# Recognizing a hydrophobic loop surface on a VapC toxin

A surface of small nonpolar side chains, exposed backbone and basic residues poses a chemical problem: a binder must cover the nonpolar parts without stranding polar groups away from water. This site, on a type II toxin-antitoxin system VapC family toxin from an unclassified Moorena, was such a surface, and the binder was a nanobody. No experiments were done; all structures and effects on binding were model predictions.

Target sequence: MRSAIVIAPQNLIELWNVCTRPSKNNGLGFTLSQTKAEIDRLKRLFVFIPDTHKIYSEWEKLVTIYEVKGVKVHDARLVAFMKVHDLSHILSFNIRDFRRFGDEVIPVHPKDIFDTTE

Starting nanobody: EVQLVESGGGLVQAGGSLRLSCVASGIDISNNAMAWYRQPPGNERDWVATIYRELTFYADSVKGRFTVSRDNAKNTLYLQMNSLEPEDTATYYCWDQLTTIWGQGTLVTVSS

Co-folded model of the target and the binder:
């Protein structure tokens, strides 16, 4: 029996950003309609679990402990989400940035998921 | 037409139990992620629990007290609520992730 992959609000927000950003700026240049279709596709493939009030305090703890700076603070927020919900797997386009959080977090690239989806 | 209809709400004393039901029509819920949310008076809807196949997820405030389940033959989602506290007072809504449809809600009032 396989565990379902969870998707966080942050994953969908980041997808929207990438989808609508121009190709010149590392985006996909999608219309809003195309972007909504991608969001809906992910919701059919993954279990959506919403944010809770504990995520900010967990995030602050993590960025302090691991000395997280700059844009990587957003990766730390996703790790906080996963710790609050007791999740081991994290959906990310940038797998290497999560290595500082140790073996408790297993980053999963969307490309890898589509080859194993039932 | 897709509909979700909640029932089973009512007045209960603190420490008591209730079981909520959500009957779905127009969709087959057996392979959908389904969830319960609640809206306390004067507040926004808060997530309570999600079920997908055999997996269940709970908000911290209800872990150990609430159990989400489903009966696929009846196309019905359940929420068993034990050890109820006054803070559990809210209108409870069932939600289907695939269609994003909400039910109309059932009121739970927990008196001290």
């Amino acid at each position: 029996m396989r565990s379902a992959i969870v998707i966080a609000p942050q994953n969908l927000i980041e997808l929207w950003n990438v989808c609508t950003r121009p190709s010149k700026n590392n985006g996909l240049g999608f219309t809003l309609s195309q972007t909504k279709a991608e969001i809906d596709r992910l919701k059919r493939l993954f279990v959506f679990i919403p944010d809770t009030h504990k995520i900010y305090s967990e995030w602050e703890k993590l960025v302090t402990i691991y000395e997280v700076k700059g844009v990587k603070v957003h990766d730390a927020r996703l790790v906080a989400f996963m710790k609050v919900h007791d999740l081991s797997h994290i959906l990310s386009f940038n797998i290497r940035d999560f290595r500082r959080f140790g073996d408790e977090v297993i980053p999963v690239h969307p490309k890898d998921i589509f080859d194993t989806t039932e | 037409e897709v509909q979700l209809v909640e029932s089973g709400g009512g007045l209960v004393q603190a420490g008591g139990s209730l079981r909520l039901s959500c009957v779905a029509s127009g969709i087959d819920i057996s392979n959908n992620a389904m969830a319960w949310y609640r809206q306390p008076p004067g507040n926004e809807r808060d997530w309570v629990a999600t079920i997908y196949r055999e997996l269940t997820f709970y908000a911290d405030s209800v872990k150990g007290r609430f159990t989400v389940s489903r009966d696929n033959a009846k196309n019905t989602l359940y929420l068993q609520m034990n050890s109820l506290e006054p803070e559990d007072t809210a209108t409870y809504y069932c939600w289907d992730q695939l269609t994003t449809i909400w039910g109309q809600g059932t009121l739970v009032t927990v008196s001290s």

Numbering runs sequentially along each chain rather than by an antibody scheme. All mutations were in the nanobody, and each round was compared with the running best, initially the starting design.

## Round 1: Y52S+R53E

In CDR2, Tyr52 rested against the target's Ala4 and Val47, while Arg53 had no steady partner. The double mutant ranked about the same and was set aside. Ser52 kept only Val47, and Glu53 formed a salt bridge with target Arg2. Elsewhere, the binder's Trp95 gained target Phe48 and its Asp60 lost target Lys54. Gains and losses may have cancelled.

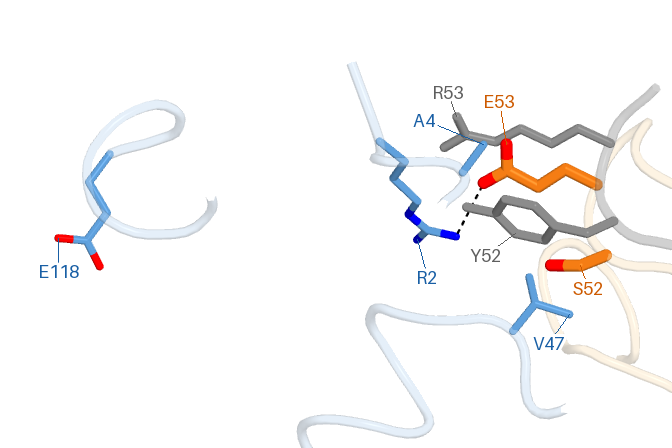
Y52S+R53E near Arg2, Ala4 and Val47, with old side chains gray, new ones orange and target residues blue. The close-ups each come from a single predicted structure, whose polar contacts are dashed; a bond that most other predictions lack is treated as absent in the text.

## Round 2: Y52S

Tested alone, Y52S removed the ring lying against target Ala4 and Val47. The ranking hardly moved, and Tyr52 stayed. Serine still reached Val47, suggesting that the ring contributed little in this setting.

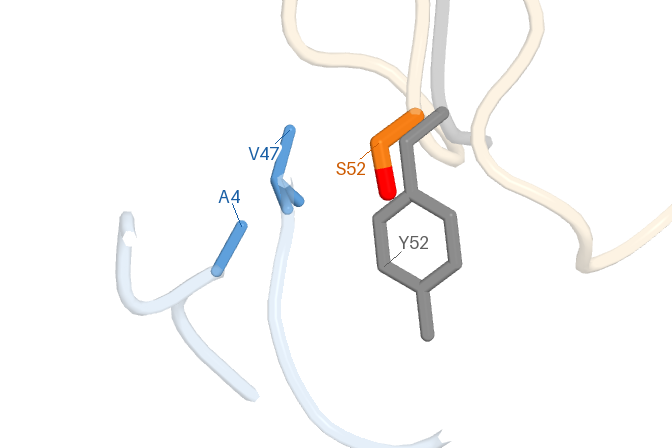
Y52S beside target Ala4 and Val47.

## Round 3: L55S

Leu55, also in CDR2, leaned on target Ala4. With serine there, the design ranked higher and became the running best. Ser55 only grazed Ala4, so added packing did not explain the gain. A small polar residue may have suited this edge of the site better.

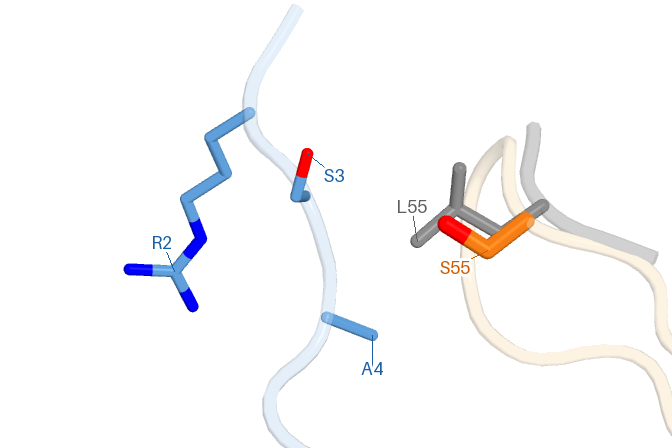
L55S near target Arg2, Ser3 and Ala4.

## Round 4: Y52M

Methionine replaced the Tyr52 ring that contacted target Ala4 and Val47. This variant ranked far lower and was dropped. The model could not place it reliably, and since serine had been tolerated earlier, losing the ring was an insufficient explanation.

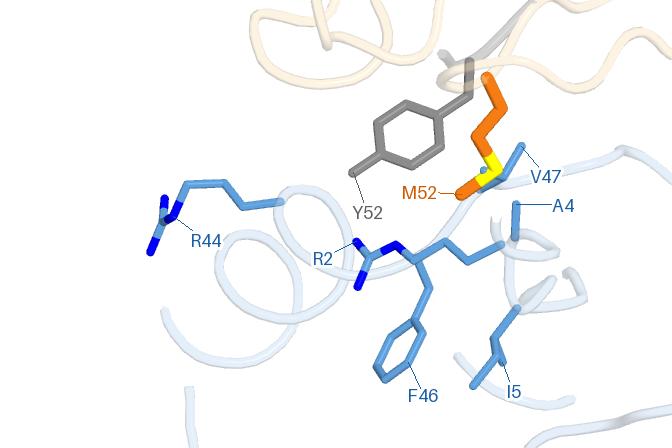
Y52M, overlaid on the earlier pose, near target Ala4, Phe46 and Val47.

## Round 5: Y52L+F57Y+L98G

Tyr52 touched target Ala4 and Val47; Phe57 in CDR2 covered Val6, Val47, Ile49 and Leu87; and Leu98 in CDR3 lay along Arg44. The triple mutant was expected to be a much weaker binder and was discarded. No dependable complex emerged. A hydroxyl facing a nonpolar patch or lost packing at Arg44 could have contributed, but the mutations could not be separated.

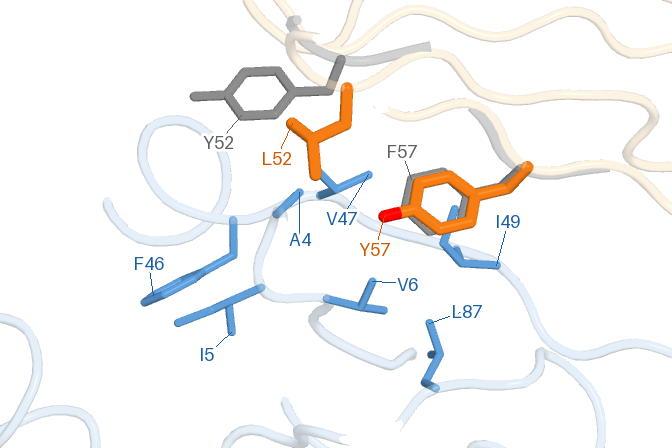
F57Y and Y52L, overlaid on the earlier pose, near target Val6, Val47, Ile49 and Leu87.

## Round 6: F57G

Glycine removed the Phe57 side chain spanning target Val6, Val47, Ile49 and Leu87. The design ranked far lower, so Phe57 remained. Its binding mode became uncertain, probably because the hydrophobic patch had lost its cover.

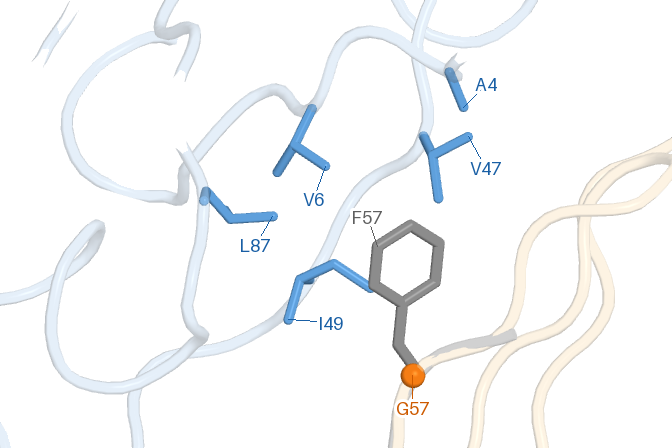
F57G, overlaid on the earlier pose, beside target Val6, Val47, Ile49 and Leu87.

## Round 7: S55N+L98G

Ser55 brushed target Ala4, and Leu98 rested on Arg44. Mutating both gave a lower-ranking design that was not kept and had no reliable placement. Glycine could not pack along arginine's aliphatic stem, though the larger Asn55 might equally have been responsible.

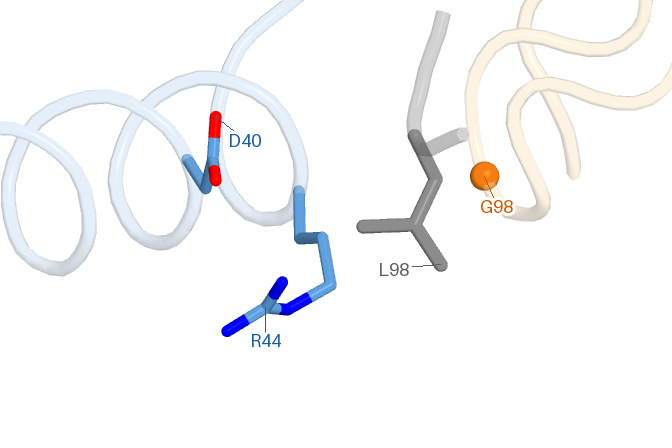
L98G near target Asp40 and Arg44.

## Round 8: T50S+Y52M+R53Y

In CDR2, Thr50 contacted target Ile49, Tyr52 met Ala4 and Val47, and Arg53 lacked a steady contact. The combination ranked far higher and became the running best.

Ser50 lightly touched target Val47, Phe48 and Ile49, while Met52 reached Ala4, Leu45, Phe46 and Val47. Tyr53 lay against Arg2 and Ala4 and hydrogen-bonded to Arg2. The binder's Glu54 gained a backbone-to-backbone hydrogen bond with target Arg2, and its Ser55 now packed against Ala4 and bonded to that residue's backbone.

Because Y52M alone had ranked far lower, methionine's effect apparently depended on its neighbors. Ser50 may have made room, and replacing Arg53 may have eased repulsion from target Arg2, but neither mutation was tested alone.

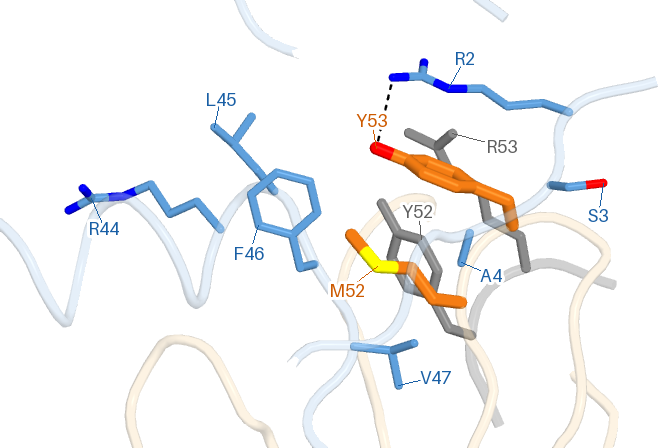
Y52M and R53Y near target Arg2, Ala4, Leu45, Phe46 and Val47.

## Round 9: Q97L

Gln97 in CDR3 hydrogen-bonded to the target backbone at Lys43, Phe46 and Phe48 and packed against Val47 and Phe48. Leucine yielded what was expected to be a much weaker binder, and glutamine stayed. The model found no convincing pose. Leucine has similar bulk but no side-chain amide, so it probably left those backbone groups unsatisfied.

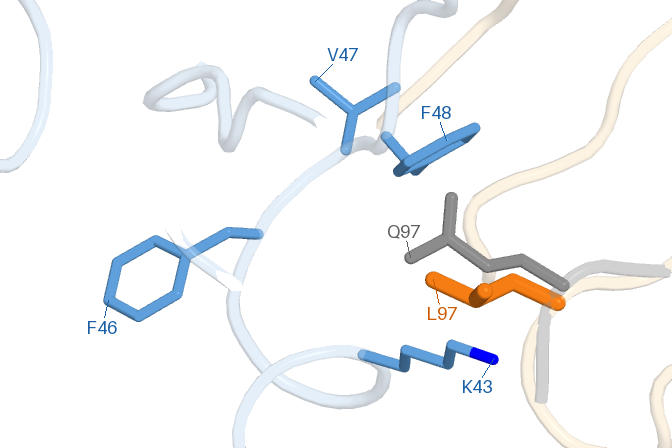
Q97L, overlaid on the earlier pose, near target Lys43, Phe46, Val47 and Phe48.

## Round 10: Y53F

This mutation removed the hydroxyl of Tyr53, which hydrogen-bonded to target Arg2 and lay against Arg2 and Ala4. The ranking was essentially unchanged, and tyrosine was retained. Phe53 preserved the packing without the hydrogen bond, suggesting that the hydroxyl was dispensable.

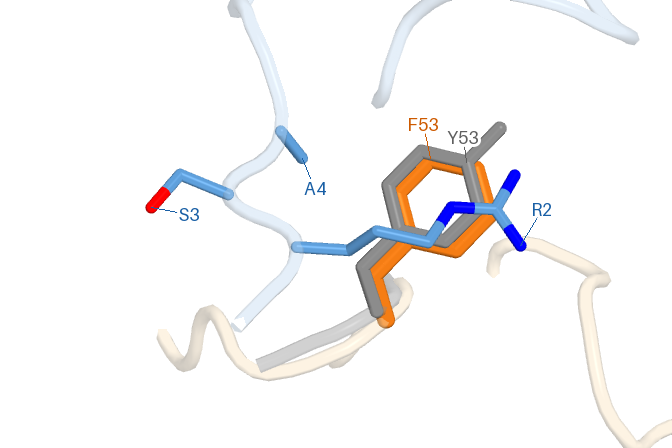
Y53F beside target Arg2, Ser3 and Ala4.

## Round 11: F57L

Leucine took the place of Phe57 over target Val6, Val47, Ile49 and Leu87. It ranked far lower and was rejected. The complex could not be modelled with confidence. Hydrophobicity alone seemed insufficient, perhaps because a branched chain covers less than a flat ring.

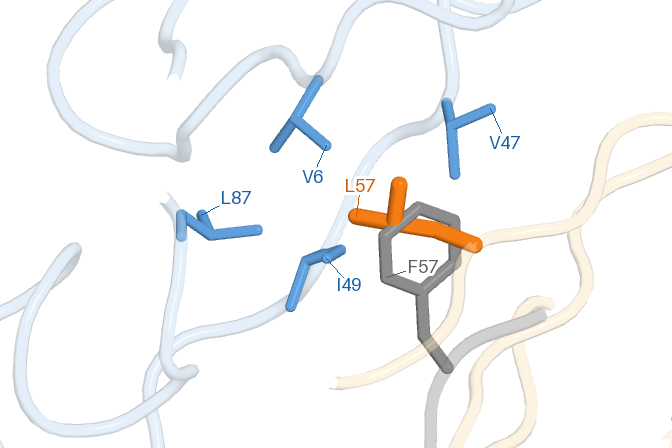
F57L beside target Val6, Val47, Ile49 and Leu87.

## Round 12: Y53T+Q97S

Tyr53 engaged target Arg2 and Ala4, while Gln97 bonded to the backbone of Lys43, Phe46 and Phe48. Shortening both produced a design that ranked far lower and was abandoned. Its pose was unresolved. Serine was probably too short to replace glutamine's bonds, but the loss of the Tyr53 ring confounded that reading.

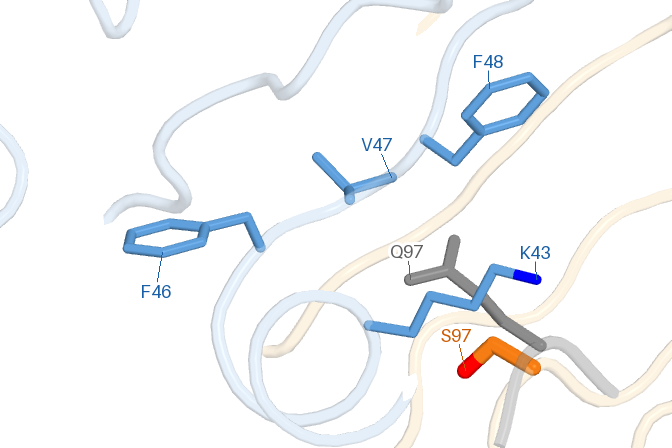
Q97S, overlaid on the earlier pose, near target Lys43, Phe46 and Phe48.

## Round 13: L98I+T100D

In CDR3, Leu98 lay against target Arg44, and Thr100 skimmed Lys43. The pair was expected to make a stronger binder and was carried forward. Ile98 kept the Arg44 contact, while Asp100 had no steady partner. The contacts did not explain the gain; negative charge near these basic residues, or isoleucine's shape, might have helped.

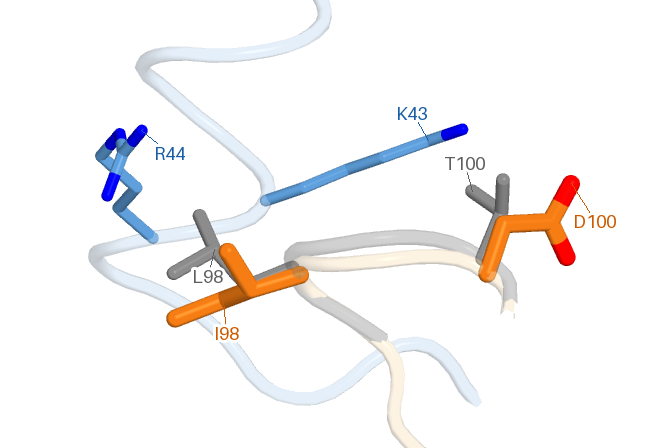
L98I+T100D near target Lys43 and Arg44.

## Round 14: F57M

Methionine was substituted for Phe57, the cover for target Val6, Val47, Ile49 and Leu87. The variant ranked far lower, leaving the running best in place. No trustworthy arrangement was found. As with leucine, a nonpolar chain apparently could not replace the broad, rigid ring.

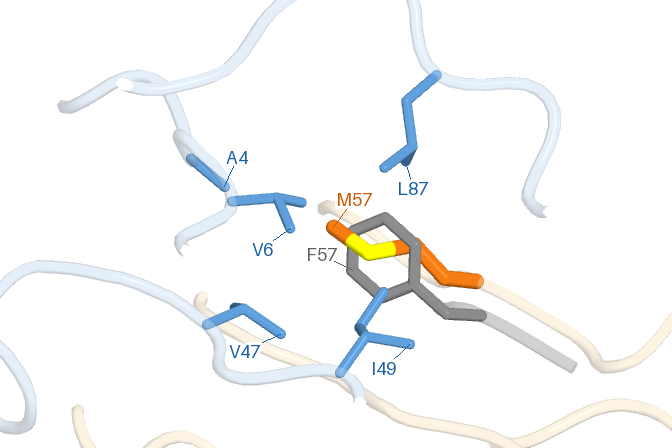
F57M beside target Val6, Val47, Ile49 and Leu87.

## Round 15: M34I

Met34 in CDR1 made no steady contact with the target. Isoleucine left the ranking about level and was not adopted. It made no lasting contact either, as suited a conservative exchange outside the interface.

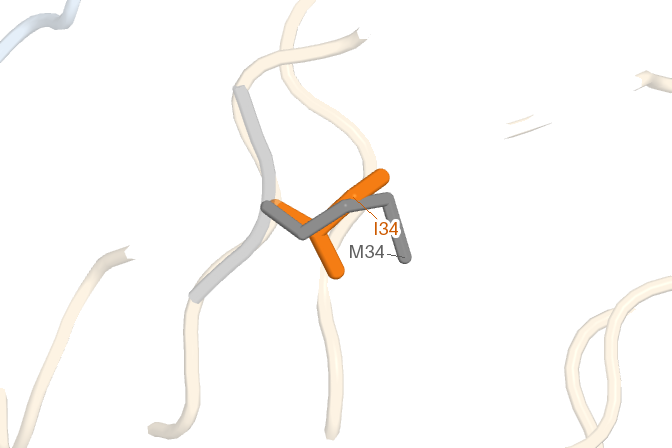
M34I, with no target residue close enough to be drawn.

## Round 16: N32H+M52L+Y53R

Asn32 in CDR1 had no steady partner, Met52 contacted target Ala4, Leu45, Phe46 and Val47, and Tyr53 engaged Arg2 and Ala4. The variant ranked lower and was not retained.

His32 and Arg53 made no steady contacts, and Leu52 kept only Ala4 and Val47. The binder's Glu54 lost its contact with target Met1 and its backbone bond to Arg2, although binder Tyr37 gained target Pro50. Leucine's shorter reach and repulsion between the arginines were both plausible causes.

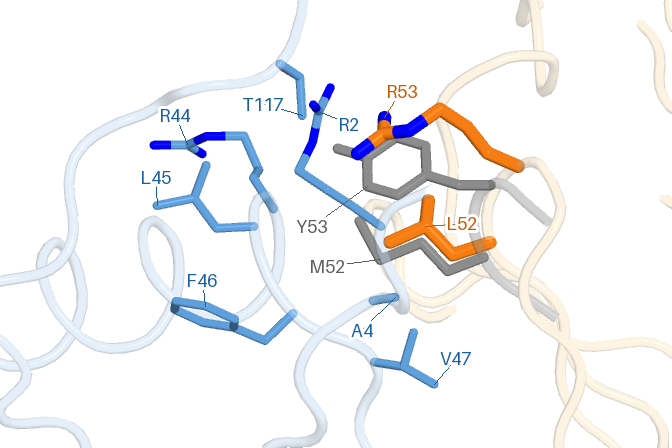
M52L and Y53R near target Arg2, Ala4, Leu45, Phe46 and Val47.

## What the target asked of a binder

The best design came from round 13 and carried T50S+Y52M+R53Y+L55S+L98I+T100D. It ranked far higher than the start, with a moderately confident predicted interface.

Best nanobody: EVQLVESGGGLVQAGGSLRLSCVASGIDISNNAMAWYRQPPGNERDWVASIMYESTFYADSVKGRFTVSRDNAKNTLYLQMNSLEPEDTATYYCWDQITDIWGQGTLVTVSS

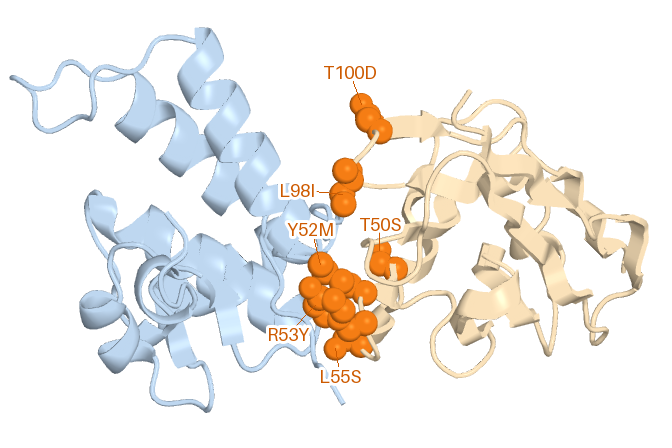
The whole complex, with the target pale blue, the binder pale orange and side chains differing from the start as orange spheres.

The predictions favored two anchors on the binder: a phenylalanine ring at position 57 over the target's Val6, Val47, Ile49 and Leu87, and glutamine at 97, whose amide could satisfy exposed target backbone. Around them, they favored Met52 together with Ser50 and an aromatic residue at 53, a small serine at 55, and Ile98 against target Arg44, paired with Asp100. In the framework, Trp47 packed against target Ile49, Pro50 and His85, and Asp60 formed a salt bridge with target Lys54, though neither was mutated.

The predictions argued against removing the ring at 57, making 97 nonpolar, or introducing Met52 without its partners. Glycine at 98 and a return to arginine at 53 also looked unfavorable, but were tested only in combinations.